Notebook: antibody mutations against a NIPSNAP domain-containing protein

The target is a NIPSNAP domain-containing protein from Actinomycetota: MGITAVTTWECTPASLPVLVEGSREAAPLHESMGAKNARLLRDSHGSNTVAHYALDFDSHEAYGAFIDAMRAHEWWSQLEAAVAEAHPNVLLKGTTVYYDVLSG
The starting antibody, heavy and light variable domains: VH: EVQLQESGPSLVKPSQTLSLTCSVTGDSITNDYWSWIRKFPGNKLEYMGYISYSGSTKYHPSLKSRISITRDTSKNQYYLQLNSVTTEDTATYYCASNRKGVWGAGTTVTVSS VL: DIVLTQSPATLSVTPGDSVSLSCRASQSIYGSVHWYQQKSHESPRLLIKYAKTRMSGIPSRFSGSGSGTDFTLSINSVETEDFGMYFCQQSYTSPRTFGGGTKLEIK

This is the structural model for those sequences.
Amino acid sequence: MGITAVTTWECTPASLPVLVEGSREAAPLHESMGAKNARLLRDSHGSNTVAHYALDFDSHEAYGAFIDAMRAHEWWSQLEAAVAEAHPNVLLKGTTVYYDVLSG
Amino acid sequence: EVQLQESGPSLVKPSQTLSLTCSVTGDSITNDYWSWIRKFPGNKLEYMGYISYSGSTKYHPSLKSRISITRDTSKNQYYLQLNSVTTEDTATYYCASNRKGVWGAGTTVTVSS
Amino acid sequence: DIVLTQSPATLSVTPGDSVSLSCRASQSIYGSVHWYQQKSHESPRLLIKYAKTRMSGIPSRFSGSGSGTDFTLSINSVETEDFGMYFCQQSYTSPRTFGGGTKLEIK
Repeated sequence: MGITAVTTWECTPASLPVLVEGSREAAPLHESMGAKNARLLRDSHGSNTVAHYALDFDSHEAYGAFIDAMRAHEWWSQLEAAVAEAHPNVLLKGTTVYYDVLSG
Repeated sequence: EVQLQESGPSLVKPSQTLSLTCSVTGDSITNDYWSWIRKFPGNKLEYMGYISYSGSTKYHPSLKSRISITRDTSKNQYYLQLNSVTTEDTATYYCASNRKGVWGAGTTVTVSS
Repeated sequence: DIVLTQSPATLSVTPGDSVSLSCRASQSIYGSVHWYQQKSHESPRLLIKYAKTRMSGIPSRFSGSGSGTDFTLSINSVETEDFGMYFCQQSYTSPRTFGGGTKLEIK
């Protein structure tokens, strides 16, 4: 059963390039840990202050393994420090995990 | 295109402090993690530590008591200070960009009486 | 510390040969391994990051594979410019560590 984890970010316009570059650099790391199809999404016609970083997984088990591996990774502490430093210009709003009801 | 260049003394006496400078062009020093790496005689590489875009540092545990990595954002430079050197610190020292994987040309430092 | 063991220590080949260089980690590092090339009198150059991602400007004859503890750098049809030292490096946990290297030399 396919899983998509979506992390929602809010940022000032001036901080958007930081989020974009950070996401671009993180995608290969995340894909090396079992994530697929990393993408950073913004509304084409909506809010300019919100972005969604999406990762796909083959199962909840794969997502769980990814989370365990990521939290043990040196990158995780670097991310926590970066978010703390950027507050309130870049905000981590949360992660929602979806399953794909259309997958065959 | 980011470029890095190490500078500093080629000879340091035992018990002194080794001080090196890395000059960065083509990118702001606040945009990356910046590393010091050394290559010993015999081609063994050691990752000494880094300074992050926020100024935080992380050091190899074996060096923690005598290493310092600092930066000067107005000069776009970062620095290595290694205290109380011995002949075992003889190596080629490199500065490197973490994000781009680009290294400086390296500077050979000999620790000798 | 995570130990990276590279093999073979030396690989002697003729241009046109295809080769594989091994890097084995003492514990799982998932895909957090990077491959560097260092030619004589030059600084190291990053070829592959996170096991499989080729850096911009690196020829397509270079590729990386593996996950967990066993990783491979492959060079399809070695060219004369490819001779030199190859290192793997892990960034999963501190301290970051390097392998001992593989020397690729002309037969």
Nothing here was measured at the bench; the structures and every effect on binding are computed predictions. Residues are numbered sequentially along each chain.

1. The first round makes two light-chain mutations, Y30L and Y50K. In the parent sequence, here the starting antibody, light Y30 packs against target M33 and A69, and light Y50 lies against target P28 and L29. If this binder is edited by light Y30L and Y50K, it is predicted to bind the target much less strongly. The parent sequence stays. The model does not place the variant reliably, so no new contacts can be read. A likely reason is that both mutations remove an aromatic ring from an apolar patch, and K50 adds a charge there; the round cannot say which matters more.

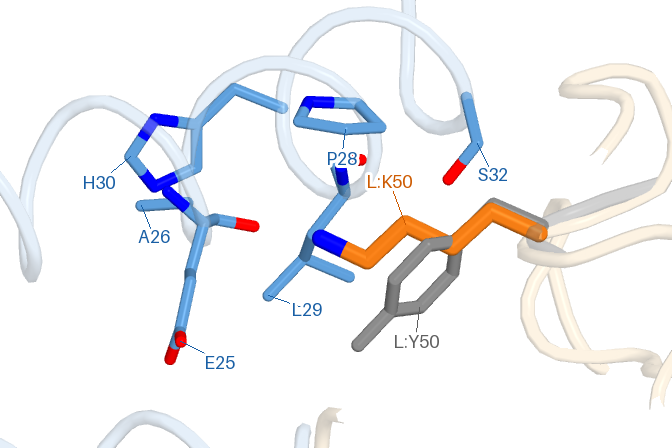
Light Y50K, with the old side chain in gray, the new one in orange and target residues in blue, including P28, L29 and S32; the variant is laid onto the earlier pose. The close-ups each come from a single predicted structure, whose polar contacts are dashed; some don't hold up in repeat predictions, and the text doesn't count them.

2. Four mutations come together: heavy Y33Q and light G31F, Y92L and R96M. Heavy Y33 packs on target Q78. Light G31 shares a backbone-to-backbone H-bond with target S32. Light Y92 packs on target A72 and H73 and pairs backbone to backbone with E74, while light R96 forms a salt bridge with E74. Change: heavy Y33Q, light G31F, Y92L, R96M. Predicted effect on the binder's hold on the target: much looser. The parent sequence stays. No trustworthy placement comes out of the model. One plausible contributor is R96M, which gives up a positive charge facing the acidic E74, but the four effects cannot be separated.

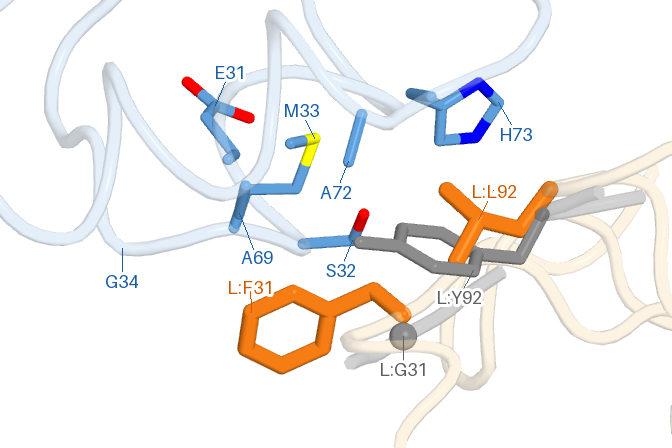
Light Y92L and G31F near target S32, M33, A72 and H73, with the variant laid onto the earlier pose.

3. This round pairs heavy Y50W with light Y30Q. Heavy Y50 H-bonds to target E74 and Q78; light Y30 packs on M33 and A69. Scored the heavy Y50W, light Y30Q variant; predicted verdict: strongly detrimental. The parent sequence stays. Again the variant's pose is too uncertain to list contacts. Q30 is polar and lacks the aromatic ring that met M33 and A69, which may explain part of the loss; the share due to W50 is unknown.

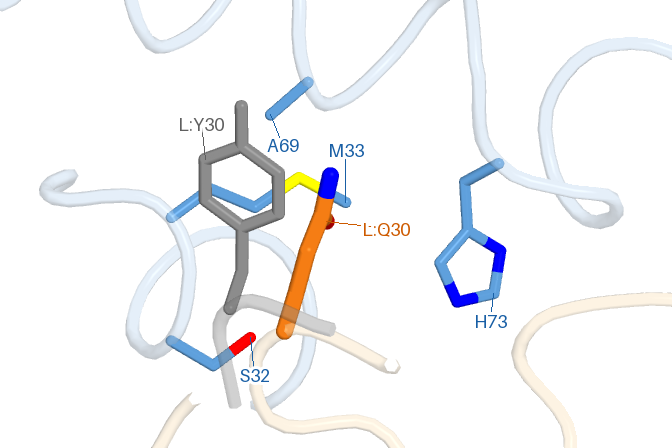
Light Y30Q beside target S32, M33, A69 and H73.

4. Four mutations are made: heavy S52L and light S32V, S91D and Y92M. Heavy S52 has no steady contact with the target. Light S32 H-bonds to target H73, light S91 only grazes H73 and E74, and light Y92 packs on A72 and H73 with a backbone-to-backbone H-bond to E74. If this binder is edited by all four, it is predicted to bind the target more strongly. The variant becomes the parent sequence. The binder shifts on the target. L52 now packs on Q78, V32 on L29 and M33, and M92 on M33, A69 and H73, while the backbone of D91 H-bonds to H73. Light Y50 also gains S32. In exchange, heavy Y33 loses its packing on Q78, heavy Y50 its H-bond to Q78, and heavy S54 its contact with E85. The gain may come from more apolar side chains meeting L29 and M33, though no single mutation can be credited.

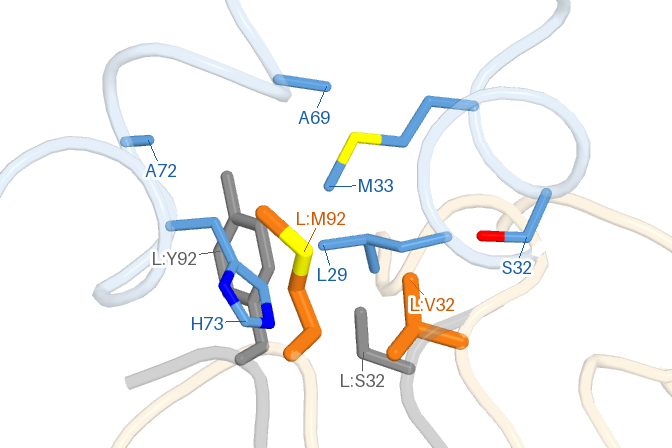
Light Y92M and S32V against target L29, M33, A69 and H73.

5. One mutation, heavy Y50R. In the parent sequence heavy Y50 H-bonds to target E74 and packs on it. Change: heavy Y50R. Predicted effect on the binder's hold on the target: neither tighter nor looser, or close to it. The parent sequence stays, with Y50. R50 forms a salt bridge with E74 in place of the tyrosine's contacts. The likely reading is that an acidic residue can be met about equally well by a polar aromatic or by a positive charge.

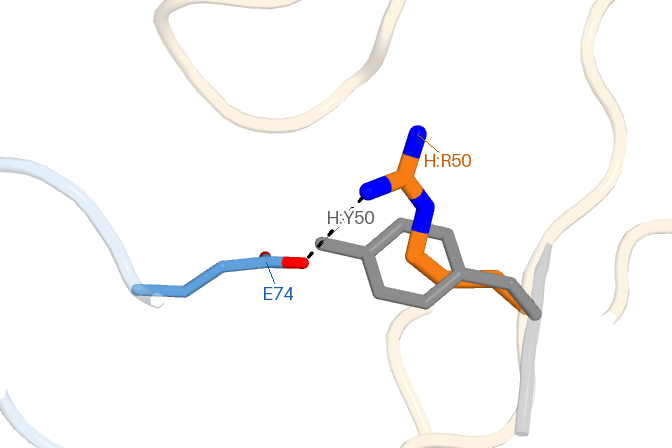
Heavy Y50R at target E74, with the old binder laid onto the new pose.

6. Two light-chain mutations, Y30I and Y50Q. Light Y30 packs on target A69, and light Y50 packs on P28, L29 and S32. Scored the light Y30I, Y50Q variant; predicted verdict: strongly detrimental. The parent sequence stays. The model reaches no dependable pose. Both tyrosines lose their rings, and Q50 is also more polar against P28 and L29, which probably suits that patch poorly; the two effects remain entangled.

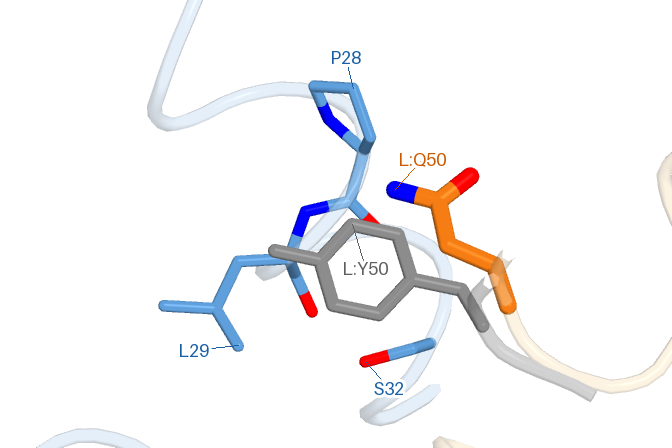
Light Y50Q at target P28, L29 and S32, with the variant laid onto the earlier pose.

7. One mutation, heavy Y53K. Heavy Y53 H-bonds to target E25 in the parent sequence. If this binder is edited by heavy Y53K, it is predicted to bind the target more strongly. K53 is carried forward. It forms a salt bridge with E25, and because this mutation stands alone, the predicted gain belongs to it. Opposite charges meeting is the simplest explanation.

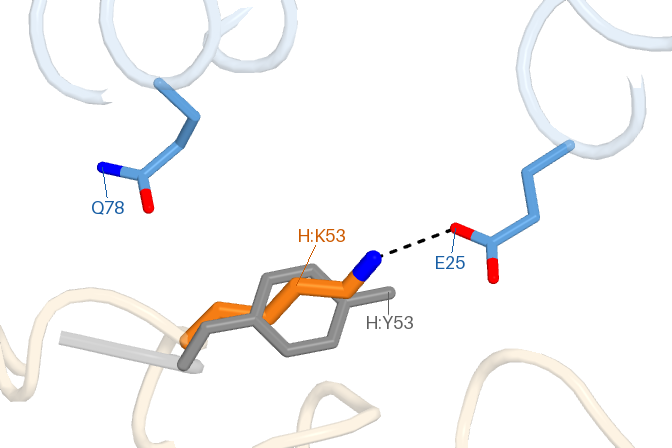
Heavy Y53K near target E25 and Q78, with the old binder laid onto the new pose.

8. Heavy L52S is combined with light Y30V. Heavy L52 packs on target Q78, and light Y30 packs on A69. Change: heavy L52S, light Y30V. Predicted effect on the binder's hold on the target: looser. The parent sequence stays. S52 makes no lasting contact, and V30 packs on M33 instead of A69. Heavy Y33 gains an H-bond to Q78 and heavy K58 a salt bridge with E74, but heavy S54 loses an H-bond to Q78. The new polar contacts apparently do not make up for the two smaller side chains, whose effects are not separated here.

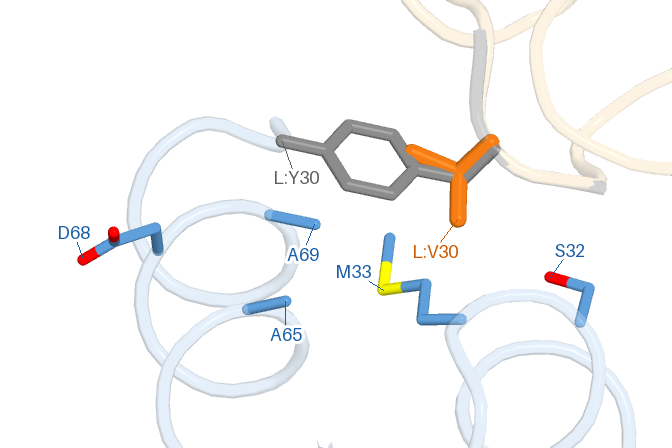
Light Y30V near target M33, A65 and A69.

9. Four mutations: heavy S54A and light Y50S, D91S and M92L. Heavy S54 H-bonds to target Q78 through both its backbone and its side chain. Light Y50 packs on P28, L29 and S32, the backbone of light D91 H-bonds to H73, and light M92 packs on M33, A69 and H73. Scored the four-mutation variant; predicted verdict: strongly detrimental. The parent sequence stays. The modelled position is not reliable enough to describe. Y50S strips away most of an apolar surface, a probable part of the loss, but nothing isolates it from the other three.

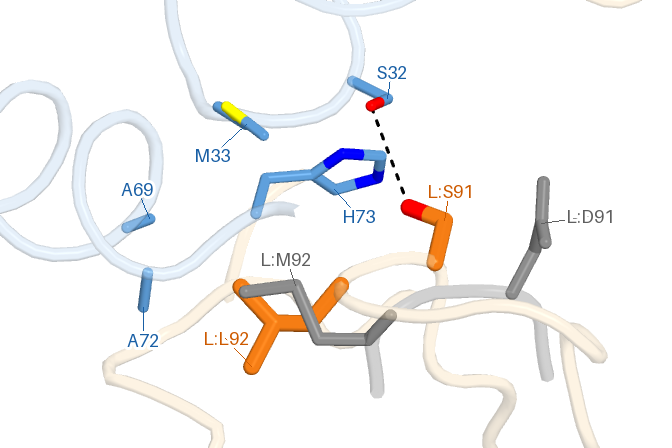
Light M92L and D91S near target M33, A69, A72 and H73.

10. One mutation, light Y30V. Light Y30 packs on target A69. If this binder is edited by light Y30V, it is predicted to bind the target less strongly. The parent sequence keeps Y30. V30 packs on M33 but no longer on A69. With nothing else changed, the loss belongs to this position, probably because valine is smaller and has no ring.

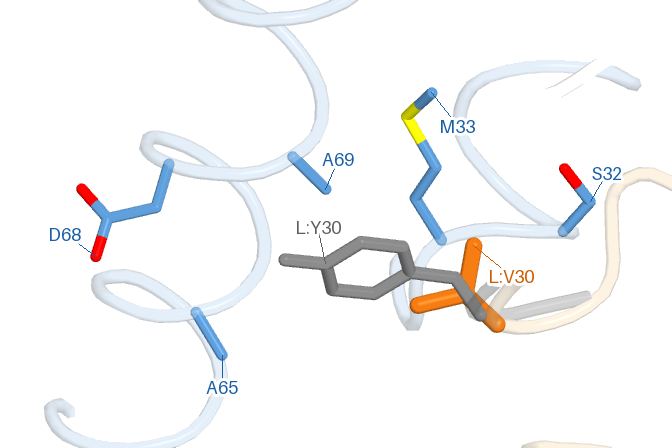
Light Y30V on its own, near target M33, A65, D68 and A69.

11. Two light-chain mutations, Y30K and M92Y. Light Y30 packs on target A69; light M92 packs on M33, A69 and H73. Change: light Y30K, M92Y. Predicted effect on the binder's hold on the target: much looser. The parent sequence stays. K30 only skims S32, A65 and A69, and Y92 keeps M33 alone. A charged lysine is likely a poor match for the alanines, but the pair is not separated.

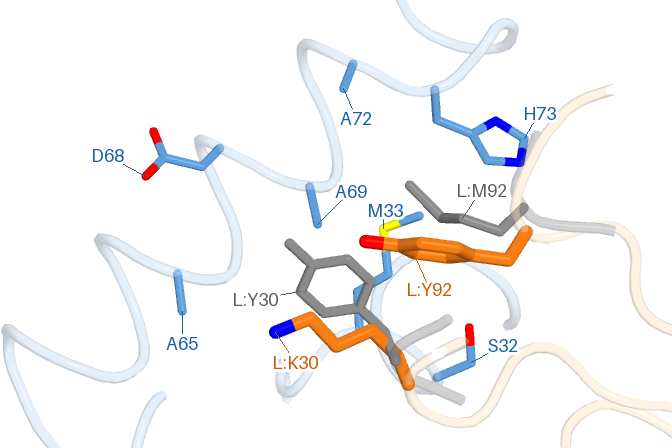
Light M92Y and Y30K near target M33, A65, A69 and H73.

12. Heavy L52R is made with light D91P. Heavy L52 packs on target Q78, and the backbone of light D91 H-bonds to H73. Scored the heavy L52R, light D91P variant; predicted verdict: strongly detrimental. The parent sequence stays. Both positions keep their listed contacts: R52 still packs on Q78, and the backbone of P91 still H-bonds to H73. Light M92 even gains A72, while heavy S54 loses an H-bond to Q78. That one lost bond hardly accounts for so large a drop, so the contacts leave it unexplained.

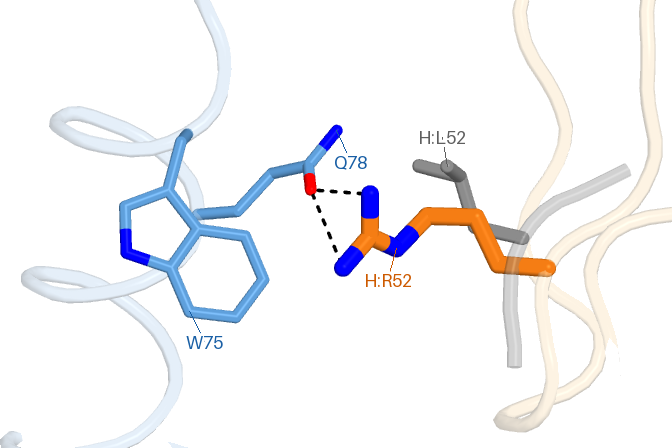
Heavy L52R near target W75 and Q78, with the old binder laid onto the new pose.

13. One mutation, light Y50K. Light Y50 packs on target P28, L29 and S32. If this binder is edited by light Y50K, it is predicted to bind the target much less strongly. The parent sequence keeps Y50. The model gives no firm pose, but the loss is now tied to this position alone. Swapping a broad ring for a charged, flexible chain beside P28 and L29 is the probable cause.

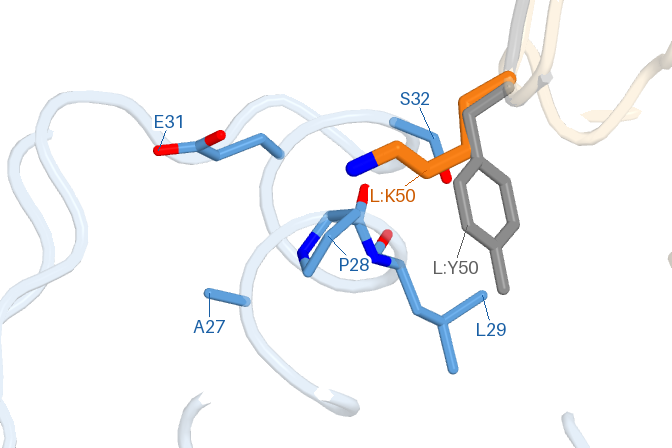
Light Y50K on its own, near target P28, L29 and S32, with the variant laid onto the earlier pose.

14. Four mutations: heavy N31Y, Y50R and K53R, with light Y30A. Heavy N31 brushes target E25, heavy Y50 H-bonds to and packs on E74, heavy K53 holds a salt bridge with E25, and light Y30 packs on A69. Change: heavy N31Y, Y50R, K53R, light Y30A. Predicted effect on the binder's hold on the target: much looser. The parent sequence stays. R50 and R53 both form salt bridges, with E74 and E25, yet Y31 finds no steady contact and A30 packs only on M33. Heavy S54 loses an H-bond to Q78, and light M92 loses H73. The small A30 may be part of the cause, but the bundle hides each share.

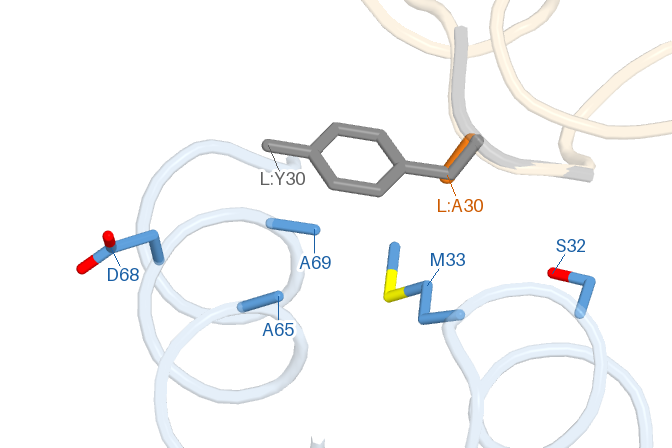
Light Y30A near target M33, A65 and A69.

15. Two light-chain mutations, T53M and T93Y. Neither threonine has a steady contact with the target. Scored the light T53M, T93Y variant; predicted verdict: beneficial. It becomes the parent sequence. M53 packs on P28, while Y93 just reaches A72. Added apolar contact at P28 is the likelier source of the gain, though the two mutations are not tested apart.

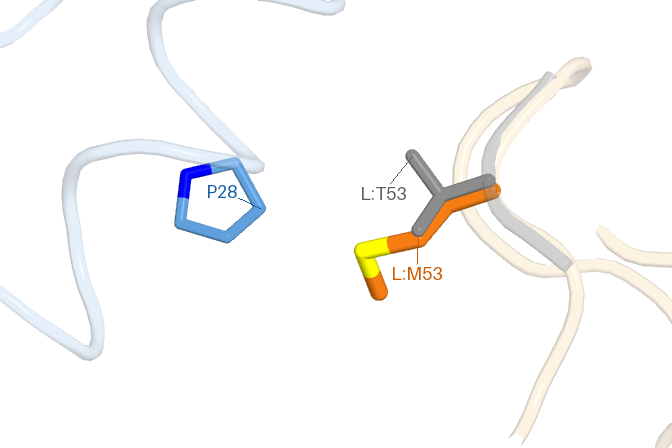
Light T53M at target P28.

16. Four mutations: heavy L52W and S54R, with light Y30G and Y50E. Heavy L52 packs on target E74 and Q78, and heavy S54 H-bonds to Q78 through backbone and side chain. Light Y30 packs on A69, and light Y50 on P28, L29 and S32. If this binder is edited by all four, it is predicted to bind the target much less strongly. The parent sequence stays. The binder settles in a different pose: W52 packs on H87 and P88, R54 has no steady contact, G30 barely meets A14, P17 and V18, and E50 packs on A14. Losing both light-chain tyrosines probably weakens the original site, but no single mutation can be blamed.

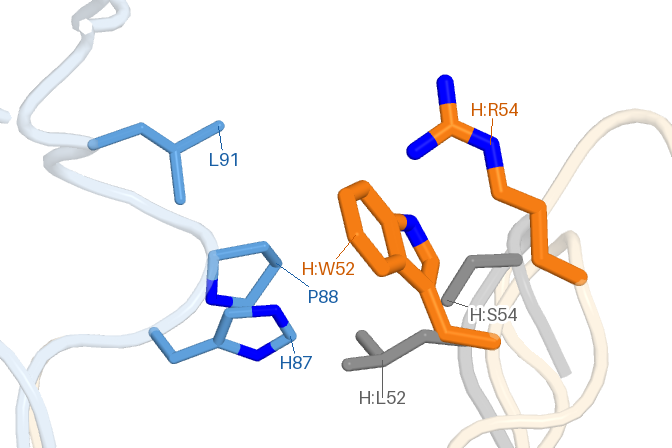
Heavy L52W and S54R near target H87, P88 and L91, with the old binder laid onto the new pose.

The overall best is the parent sequence from round 15, predicted to bind much more strongly than the starting antibody. It carries heavy S52L and Y53K, and light S32V, T53M, S91D, Y92M and T93Y: VH: EVQLQESGPSLVKPSQTLSLTCSVTGDSITNDYWSWIRKFPGNKLEYMGYILKSGSTKYHPSLKSRISITRDTSKNQYYLQLNSVTTEDTATYYCASNRKGVWGAGTTVTVSS VL: DIVLTQSPATLSVTPGDSVSLSCRASQSIYGVVHWYQQKSHESPRLLIKYAKMRMSGIPSRFSGSGSGTDFTLSINSVETEDFGMYFCQQDMYSPRTFGGGTKLEIK

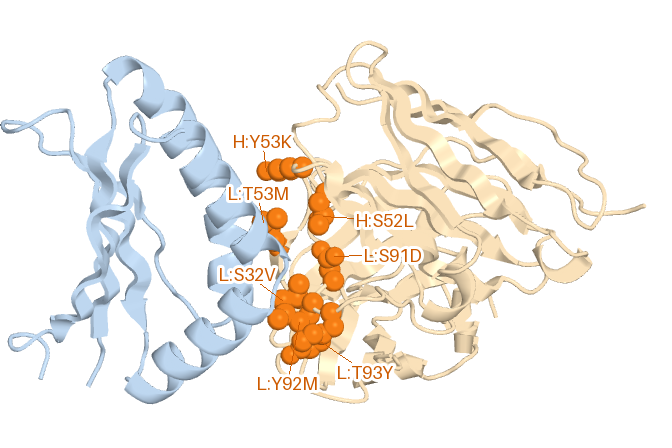
The whole final complex, with the target in pale blue, the binder in pale orange and the side chains that differ from the start as orange spheres.

What this target wants from a binder, as far as the predictions go, is an apolar light chain and a heavy chain that answers acid.

On the light chain, positions 30 and 50 matter most, and the predictions favor tyrosine at both. Y30 lies on A69: valine alone is worse, and every bundle replacing Y30 also loses. Y50 covers P28, L29 and S32: lysine alone is much worse, and Q, S and E all appear in losing bundles. Around them, V32 on L29 and M33, M92 on M33, A69 and H73, and M53 on P28 suit the apolar surface, though each arrived in company.

On the heavy chain, E25 favors a positive charge: K53 is the one gain pinned to a single mutation. R99, never varied, also pairs with E21 and E25. E74 is met by light R96 and by heavy Y50, where arginine does about as well. L52 packs near Q78, and replacing it with S, R or W went with losses, always alongside other mutations. S54 H-bonds to Q78 and is best left alone, with the same doubt.

The things to avoid are charged or small side chains at light 30 and 50. A salt bridge elsewhere is no guarantee of rescue: round 14 keeps its charge pairs and is still predicted to lose much of its hold.